The surface this antibody Fv covers is made of helices, a short strand and neighbouring loops, and it mixes charged side chains with tyrosines. It belongs to a VRR-NUC domain containing protein from an uncultured Caudovirales phage. All structures and binding outcomes here come from computation, not experiment.

Target: MNVKTFKKTYKKSVPKPKNAPESEANQQEIVIKYLRLAYPHALYCASAGGMRTSYLQAIKMKRTGYVKGFPDLFIYEPNQDYHGLAIEMKKEKKGVASPEQKSWQEQLRNRGYASYICKGSEEAIKVIDEYFNS

Starting binder: VH: QVKLVESGGGVVQPGRSLRLSCEASGFRFILHYIHWVRQAPGKGLEWVAVISEINGDTYYADSVKGRFTISRDNSKNTVFMQMDSLRAEDTAVYYCHRALESRDIVKYYWGQGTLVTVSS VL: DIQMTQSPSTLSASVGDRVTITCRASQFIGNSLAWYQQKPGKAPKLLIYKASNLHSGVPSRFSGSGSETHFTLTISSLQPDDVATYYCQERYSYPFTFGQGTKVEIK

A model of the two together, with the target as the first chain:
Amino acid sequence: MNVKTFKKTYKKSVPKPKNAPESEANQQEIVIKYLRLAYPHALYCASAGGMRTSYLQAIKMKRTGYVKGFPDLFIYEPNQDYHGLAIEMKKEKKGVASPEQKSWQEQLRNRGYASYICKGSEEAIKVIDEYFNS
Amino acid sequence: QVKLVESGGGVVQPGRSLRLSCEASGFRFILHYIHWVRQAPGKGLEWVAVISEINGDTYYADSVKGRFTISRDNSKNTVFMQMDSLRAEDTAVYYCHRALESRDIVKYYWGQGTLVTVSS
Amino acid sequence: DIQMTQSPSTLSASVGDRVTITCRASQFIGNSLAWYQQKPGKAPKLLIYKASNLHSGVPSRFSGSGSETHFTLTISSLQPDDVATYYCQERYSYPFTFGQGTKVEIK
């Protein structure tokens, strides 16, 4: 399946409010599938920081180096302008970037990284395409 | 090679409209802030407007707010500035400008400008 | 809006002279200030970014200093190629306001 066919066919997911965590993660799953198809050699990692955890697990994450607001997806591929690309996925339409997320964006940009807050998979895919075609 | 090219300048009467274009090559401007800066003949530089990355939020100098509208066509890699209700004081060379700076990356690009003359 | 007051408006100096141009912001802008050189018929050329950082390819006789609201551009030894108009610009908040400009001449 090519990139153009993917964009036409990978749409129209059915809402599943009962399993809200998976439905909220669905947009990022679409982005990851696209990234693997279109840029199969790109080095990336998603952050687990937005996932639901127990209180004790959250404390352990913080003690082992997680910093609140770290971007949902980080692509470790430079382009002509940037050392890498960070993407923060907006999971809810009413959400605003947290102070921690805005701080991460500013600090990353100051260090030569691209950093964008993307509303849904379509916007994230556009940003990824433009980044790799720059 | 990164390049910005303005076009659409010309001579128009007061109260008329004109549309400027800024076409980018060598980069995709949807990822960047794109500014318009103008300079009246024999005068200083004046910041006019900006369109932001991704969502396309816009900001305008008070001197043009309500009359100028900046927009973007991603398929053409082009930023537009629609200039309505033109006045003699809008006579200027109009520059398209992109800046990127961080601790170790500094890239400033300017077009060569396009002249707009508003006269009766 | 931030007002940028640049002085002097015109400066006439001899080759080899030390030249200083000042720029004052009407409010705090941190180090978010750029200096440009502009020659007739040309787009502005970046000299200094973030108040004190020399842009690549700019001669070392150019330097910038200052922070918060008071900034200076210095040419340690004026050369004929430095005849131009110089502008400061705050890049702290929209609108990104320019100073009025300083025309530098040789006399």

H: and L: mark the binder's heavy and light chains, each numbered sequentially, and unprefixed residues are the target's. Each mutant is built on and compared with the template, the best design so far.

Could tyrosine in place of H:Leu100 cost the binder some of its predicted grip?

Result: Yes, the predicted grip loosens sharply. This CDR-H3 leucine rests against Asp81 and Tyr82. The mutant has no reliable pose, so the contacts cannot show why the larger, more polar ring fares badly here.

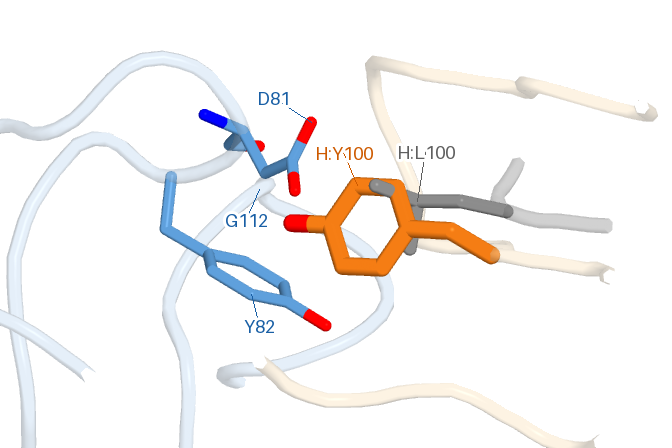
Tyrosine in place of H:Leu100, overlaid on the template's pose near Asp81 and Tyr82, with the old side chain gray, the new orange and target residues blue. The close-ups each come from a single predicted structure, whose polar contacts are dashed; the text goes by what most predictions agree on, which may be fewer bonds.

Would aspartate in place of H:Leu31, glutamine in place of H:Glu53 and asparagine in place of H:Leu100 disrupt modelled binding?

Result: Yes, modelled binding is badly disrupted. In CDR-H1, H:Leu31 nestles among Tyr116, Val127, Glu130 and Tyr131, while H:Glu53 of CDR-H2 forms a salt bridge with Arg109. The mutant, whose placement is uncertain, makes both leucines polar and neutralises the glutamate. Any of these could hurt.

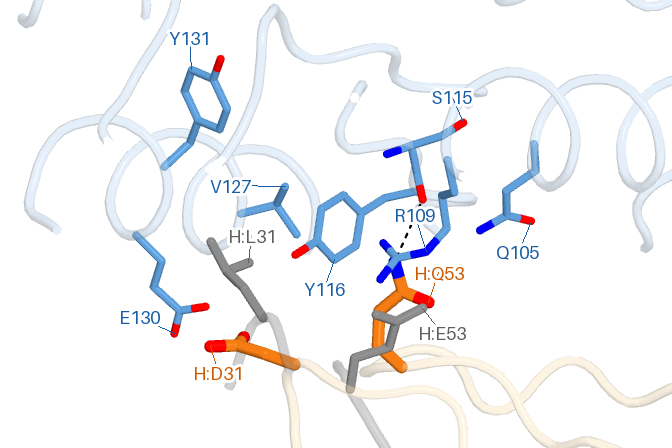
Aspartate in place of H:Leu31 and glutamine in place of H:Glu53, with Arg109, Tyr116 and Val127.

How would you characterise the predicted effect of phenylalanine in place of H:Tyr33 and alanine in place of H:Ser102?

Result: Strongly unfavourable, as predicted binding suffers greatly. H:Tyr33 in CDR-H1 only grazes Arg109, and H:Ser102 in CDR-H3 lies against Asn110. Each replacement removes just a hydroxyl, yet no dependable pose emerges. The old contacts do not explain so large a loss.

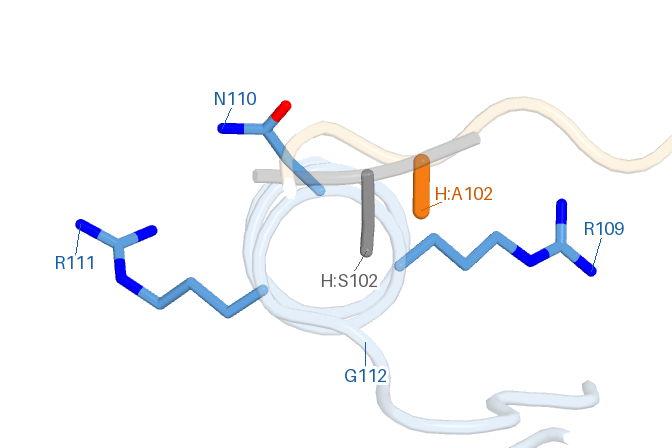
Alanine in place of H:Ser102, beside Asn110 and Arg111.

Suppose leucine stood in place of H:Ile30. Would the model give a poorer binder?

Result: Yes, a poorer one is predicted. This CDR-H1 isoleucine leans on Lys126 and Glu130. Leucine is just as large but branches farther from the backbone, which may suit this version of the loop less well. The pose is too uncertain to tell.

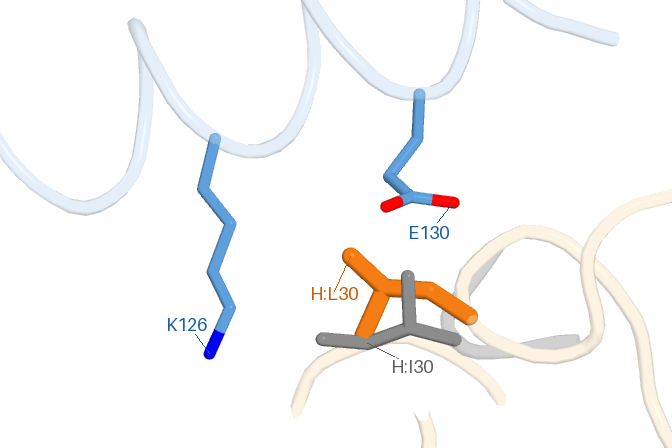
Leucine in place of H:Ile30, with Lys126 and Glu130.

What happens to computed binding with glutamate in place of H:Arg28 and tryptophan in place of H:Leu100?

Result: It probably deteriorates a great deal. H:Arg28 in CDR-H1 pairs with Glu130, so reversing its charge would turn attraction into repulsion. Tryptophan also adds much bulk beside Asp81 and Tyr82. No trustworthy pose results, and the two effects cannot be separated.

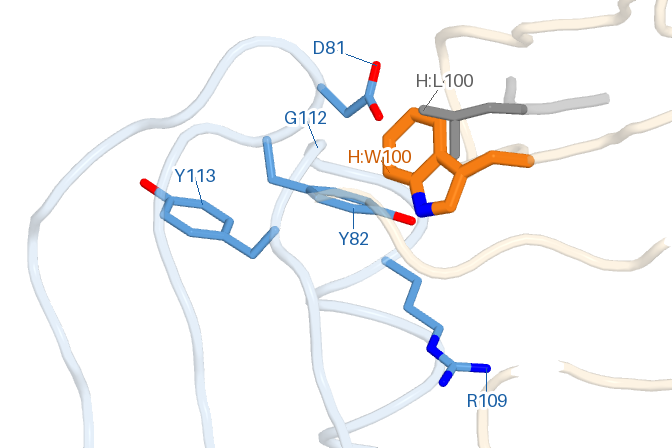
Tryptophan in place of H:Leu100, overlaid on the template's pose near Asp81 and Tyr82.

Could glycine in place of H:Leu31 and asparagine in place of H:Ser102 weaken the predicted grip?

Result: Yes, the predicted grip loosens greatly, and the pose is unsettled. Glycine could still make the backbone hydrogen bond to Tyr116, but has no side chain to cover Val127 and Tyr131. That is a plausible cause, though the larger asparagine beside Asn110 may contribute.

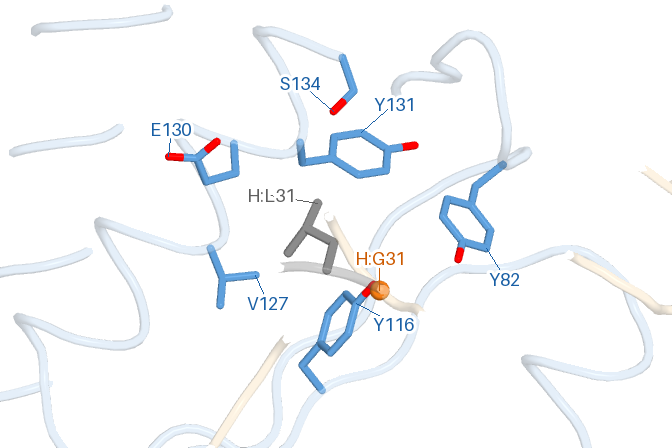
Glycine in place of H:Leu31, overlaid on the template's pose near Tyr116, Val127 and Tyr131.

Would aspartate in place of H:Glu53, valine in place of H:Ile54 and isoleucine in place of H:Leu100 disrupt modelled binding?

Result: Yes, severely, in the model. Aspartate keeps the charge but has less reach toward Arg109. Valine offers less surface to Tyr116, Glu123 and Val127, where H:Ile54 sits, and isoleucine changes the shape facing Tyr82. Small misfits may add up, although no firm pose confirms this.

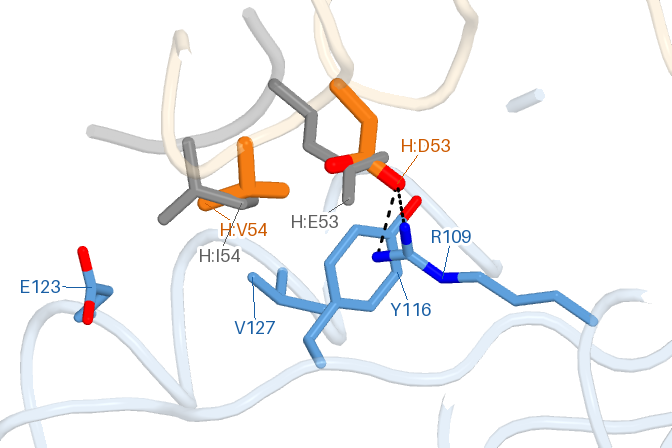
Aspartate in place of H:Glu53 and valine in place of H:Ile54, with Arg109, Tyr116, Glu123 and Val127.

How would you characterise the predicted effect of serine in place of H:Phe27 and threonine in place of H:Arg98?

Result: Very unfavourable, with predicted binding falling steeply and no reliable pose. H:Arg98 in CDR-H3 forms a salt bridge with Asp81, which short, neutral threonine cannot reproduce. H:Phe27 merely brushes Gln80, but its ring may support CDR-H1, so either replacement could matter.

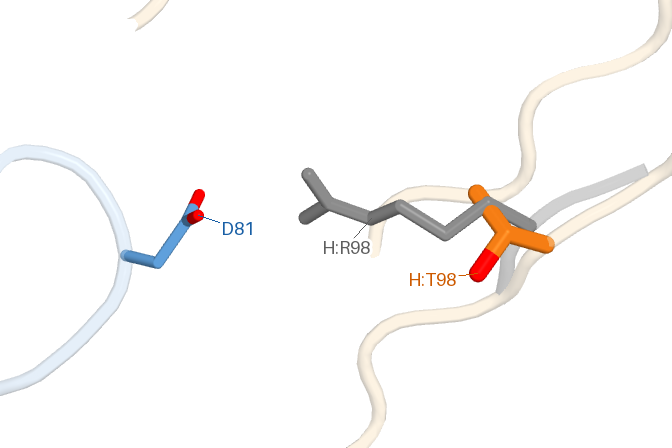
Threonine in place of H:Arg98, overlaid on the template's pose near Asp81.

Suppose phenylalanine stood in place of H:Ser102. Would the model give a poorer binder?

Result: Yes, a far poorer one is predicted, with no clear placement. The serine fits against Asn110, where a large ring may lack room. Size cannot explain everything, since the alanine mutant also fares badly, though it carries a second replacement.

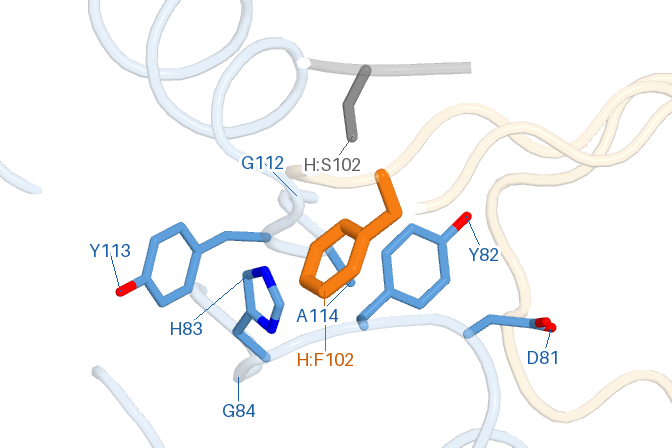
Phenylalanine in place of H:Ser102, overlaid on the template's pose near Tyr82, His83 and Gly112.

What happens to computed binding with glutamine in place of H:Ile105?

Result: It probably deteriorates sharply. This CDR-H3 isoleucine covers His83 and Gly112. A glycine leaves the target's backbone open to close packing, which a nonpolar side chain may provide better than a flexible amide. The mutant's own contacts remain uncertain.

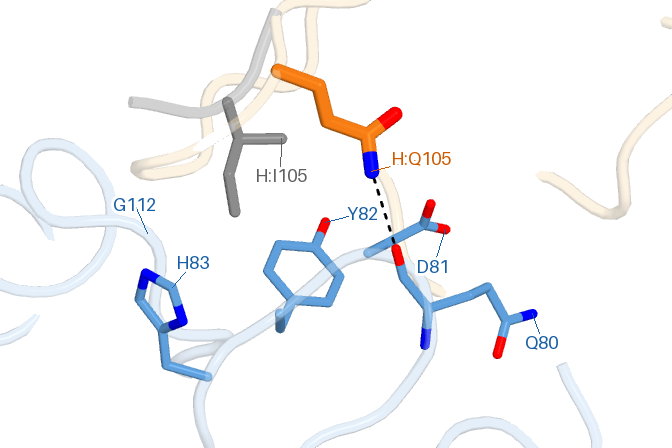
Glutamine in place of H:Ile105, with His83 and Gly112.

Could valine in place of H:Phe29 and leucine in place of H:Ile30 cost the binder some of its predicted grip?

Result: No, the predicted grip tightens, and this mutant becomes the template. H:Leu30 meets Lys126 and Glu130 as isoleucine does. H:Arg28 gains contact with Asn133, while hydrogen bonds from H:Gly26 to Gln80 and from H:Asp104 to His83 disappear. Neither residue at H:29 steadily touches the target, yet the leucine alone is unfavourable, so valine may help indirectly by reshaping CDR-H1.

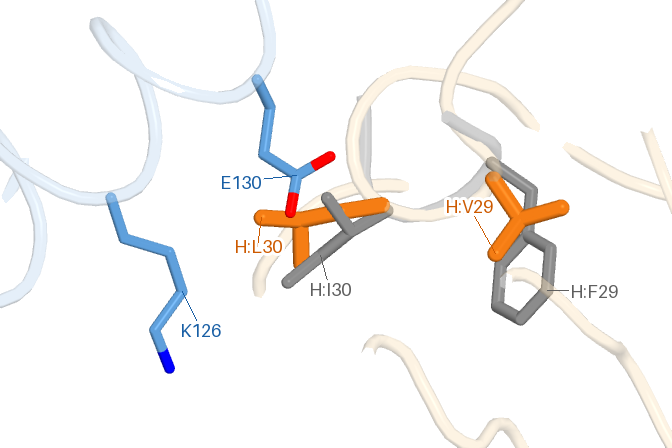
Valine in place of H:Phe29 and leucine in place of H:Ile30, with Lys126 and Glu130.

Would tyrosine in place of H:Arg28, proline in place of H:Leu30 and tyrosine in place of H:Arg103 disrupt modelled binding?

Result: Yes, modelled binding is heavily disrupted, and the pose becomes doubtful. Tyrosine cannot keep the salt bridge to Glu130, and proline constrains the loop beside Lys126. H:Arg103 in CDR-H3 lies on Asn110, backbone bonded to backbone, and a ring might disturb that fit. No single cause is isolated.

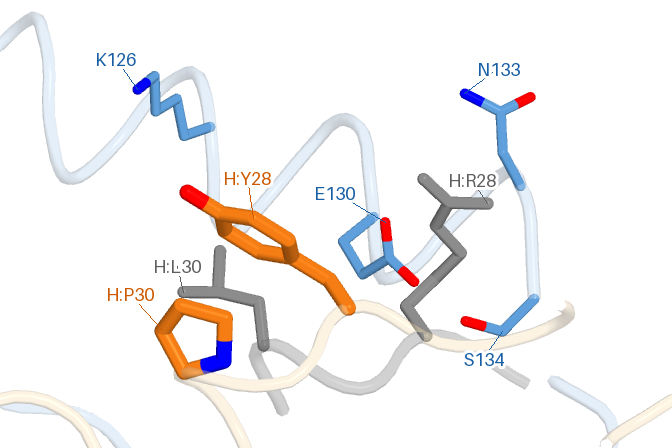
Tyrosine in place of H:Arg28 and proline in place of H:Leu30, with Lys126, Glu130 and Asn133.

How would you characterise the predicted effect of tyrosine in place of H:Leu100, serine in place of L:Gly30 and leucine in place of L:Phe96?

Result: Favourable. Predicted binding improves, and all three pass into the template. H:Tyr100 gives up packing on Asp81, keeps Tyr82 and hydrogen bonds to the backbone of Arg109. The H:Gly26 and H:Asp104 hydrogen bonds return, and H:His32 bonds to Tyr82. Meanwhile H:Arg28 leaves Asn133 and H:Lys107 loses its salt bridge to Asp81.

The light-chain positions, in CDR-L1 and CDR-L3, have no lasting target contact before or after. Since the same tyrosine does badly in the starting design, its fit seems to depend on them, on the remodelled CDR-H1, or on both.

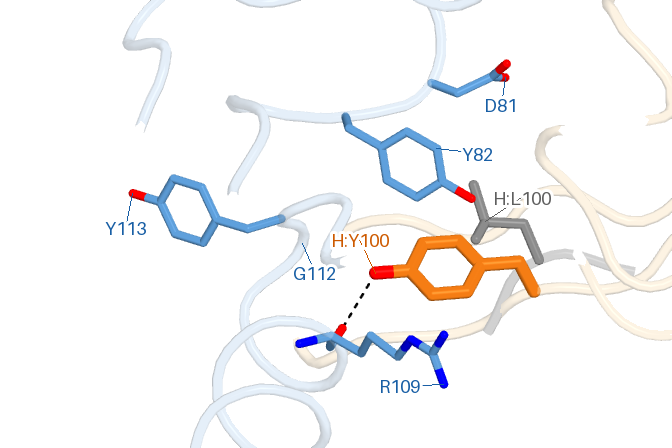
Tyrosine in place of H:Leu100, with Asp81, Tyr82, Arg109 and Gly112.

Suppose proline stood in place of H:Tyr33. Would the model give a poorer binder?

Result: No, a better one is predicted, and it becomes the template. The tyrosine only skims Arg109, and proline makes no steady contact, so direct contacts do not explain the gain. Proline may hold the backbone in a shape that suits neighbouring H:Leu31 and H:His32.

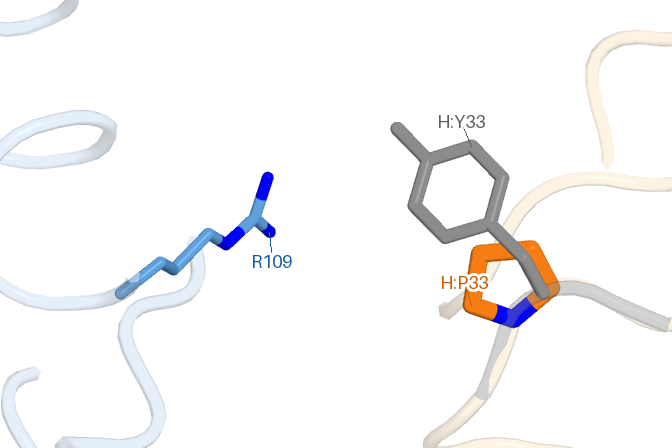
Proline in place of H:Tyr33, near Arg109.

What happens to computed binding with valine in place of H:Phe27, isoleucine in place of H:Leu30 and phenylalanine in place of H:Tyr100?

Result: It probably deteriorates greatly. In this template H:Tyr100 hydrogen bonds to the backbones of Arg109 and Gly112. Phenylalanine still lies on Tyr82 but, lacking the hydroxyl, loses those bonds. H:Ile30 keeps the leucine's partners, and H:Val27 just brushes Asp81. Elsewhere, H:Leu31 loses Tyr131 and H:His32 loses Asp81. Both the missing hydroxyl and a shifted CDR-H1 could be responsible.

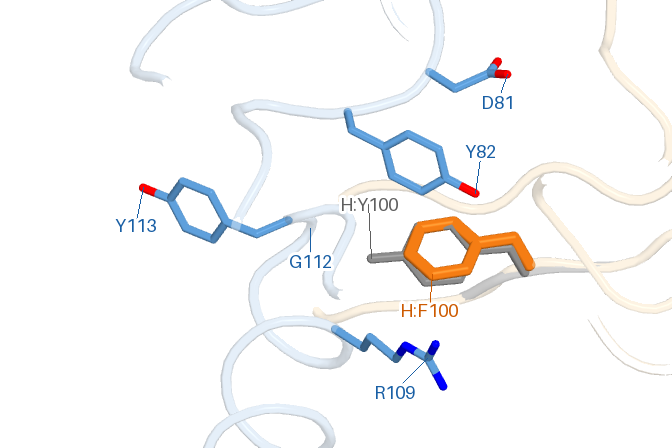
Phenylalanine in place of H:Tyr100, with Tyr82, Arg109 and Gly112.

The best design overall therefore carries H:Val29, H:Leu30, H:Pro33, H:Tyr100, L:Ser30 and L:Leu96. It is predicted to bind far better than the start, with a confidently modelled interface.

Final binder: VH: QVKLVESGGGVVQPGRSLRLSCEASGFRVLLHPIHWVRQAPGKGLEWVAVISEINGDTYYADSVKGRFTISRDNSKNTVFMQMDSLRAEDTAVYYCHRAYESRDIVKYYWGQGTLVTVSS VL: DIQMTQSPSTLSASVGDRVTITCRASQFISNSLAWYQQKPGKAPKLLIYKASNLHSGVPSRFSGSGSETHFTLTISSLQPDDVATYYCQERYSYPLTFGQGTKVEIK

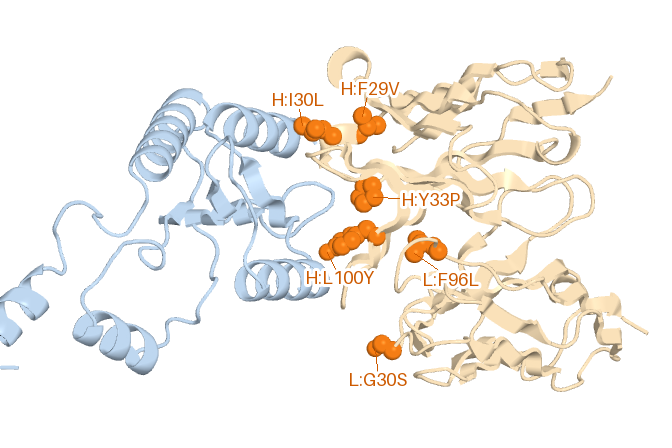
The final complex, with the target pale blue, the binder pale orange and side chains that differ from the start as orange spheres.

For this target, the predictions favour an interface carried mainly by the heavy chain. Nonpolar H:Leu31 and H:Ile54 cover the patch around Tyr116 and Val127, and H:Ile105 covers His83 and Gly112. Long side chains of opposite charge meet the target's charges: H:Arg28 with Glu130, H:Glu53 with Arg109 and H:Arg98 with Asp81. Much of this evidence comes from combined replacements, so individual contributions remain uncertain.

The predictions also favour serine at H:102 and proline at H:33. Leucine at H:30 is favoured alongside H:Val29, and tyrosine at H:100, bonding to the target's backbone, only with the other retained replacements. They argue against a bulky ring at H:102, a polar amide at H:105, shrinking the nonpolar anchors or breaking the charge pairs, and against judging a replacement apart from the loops around it.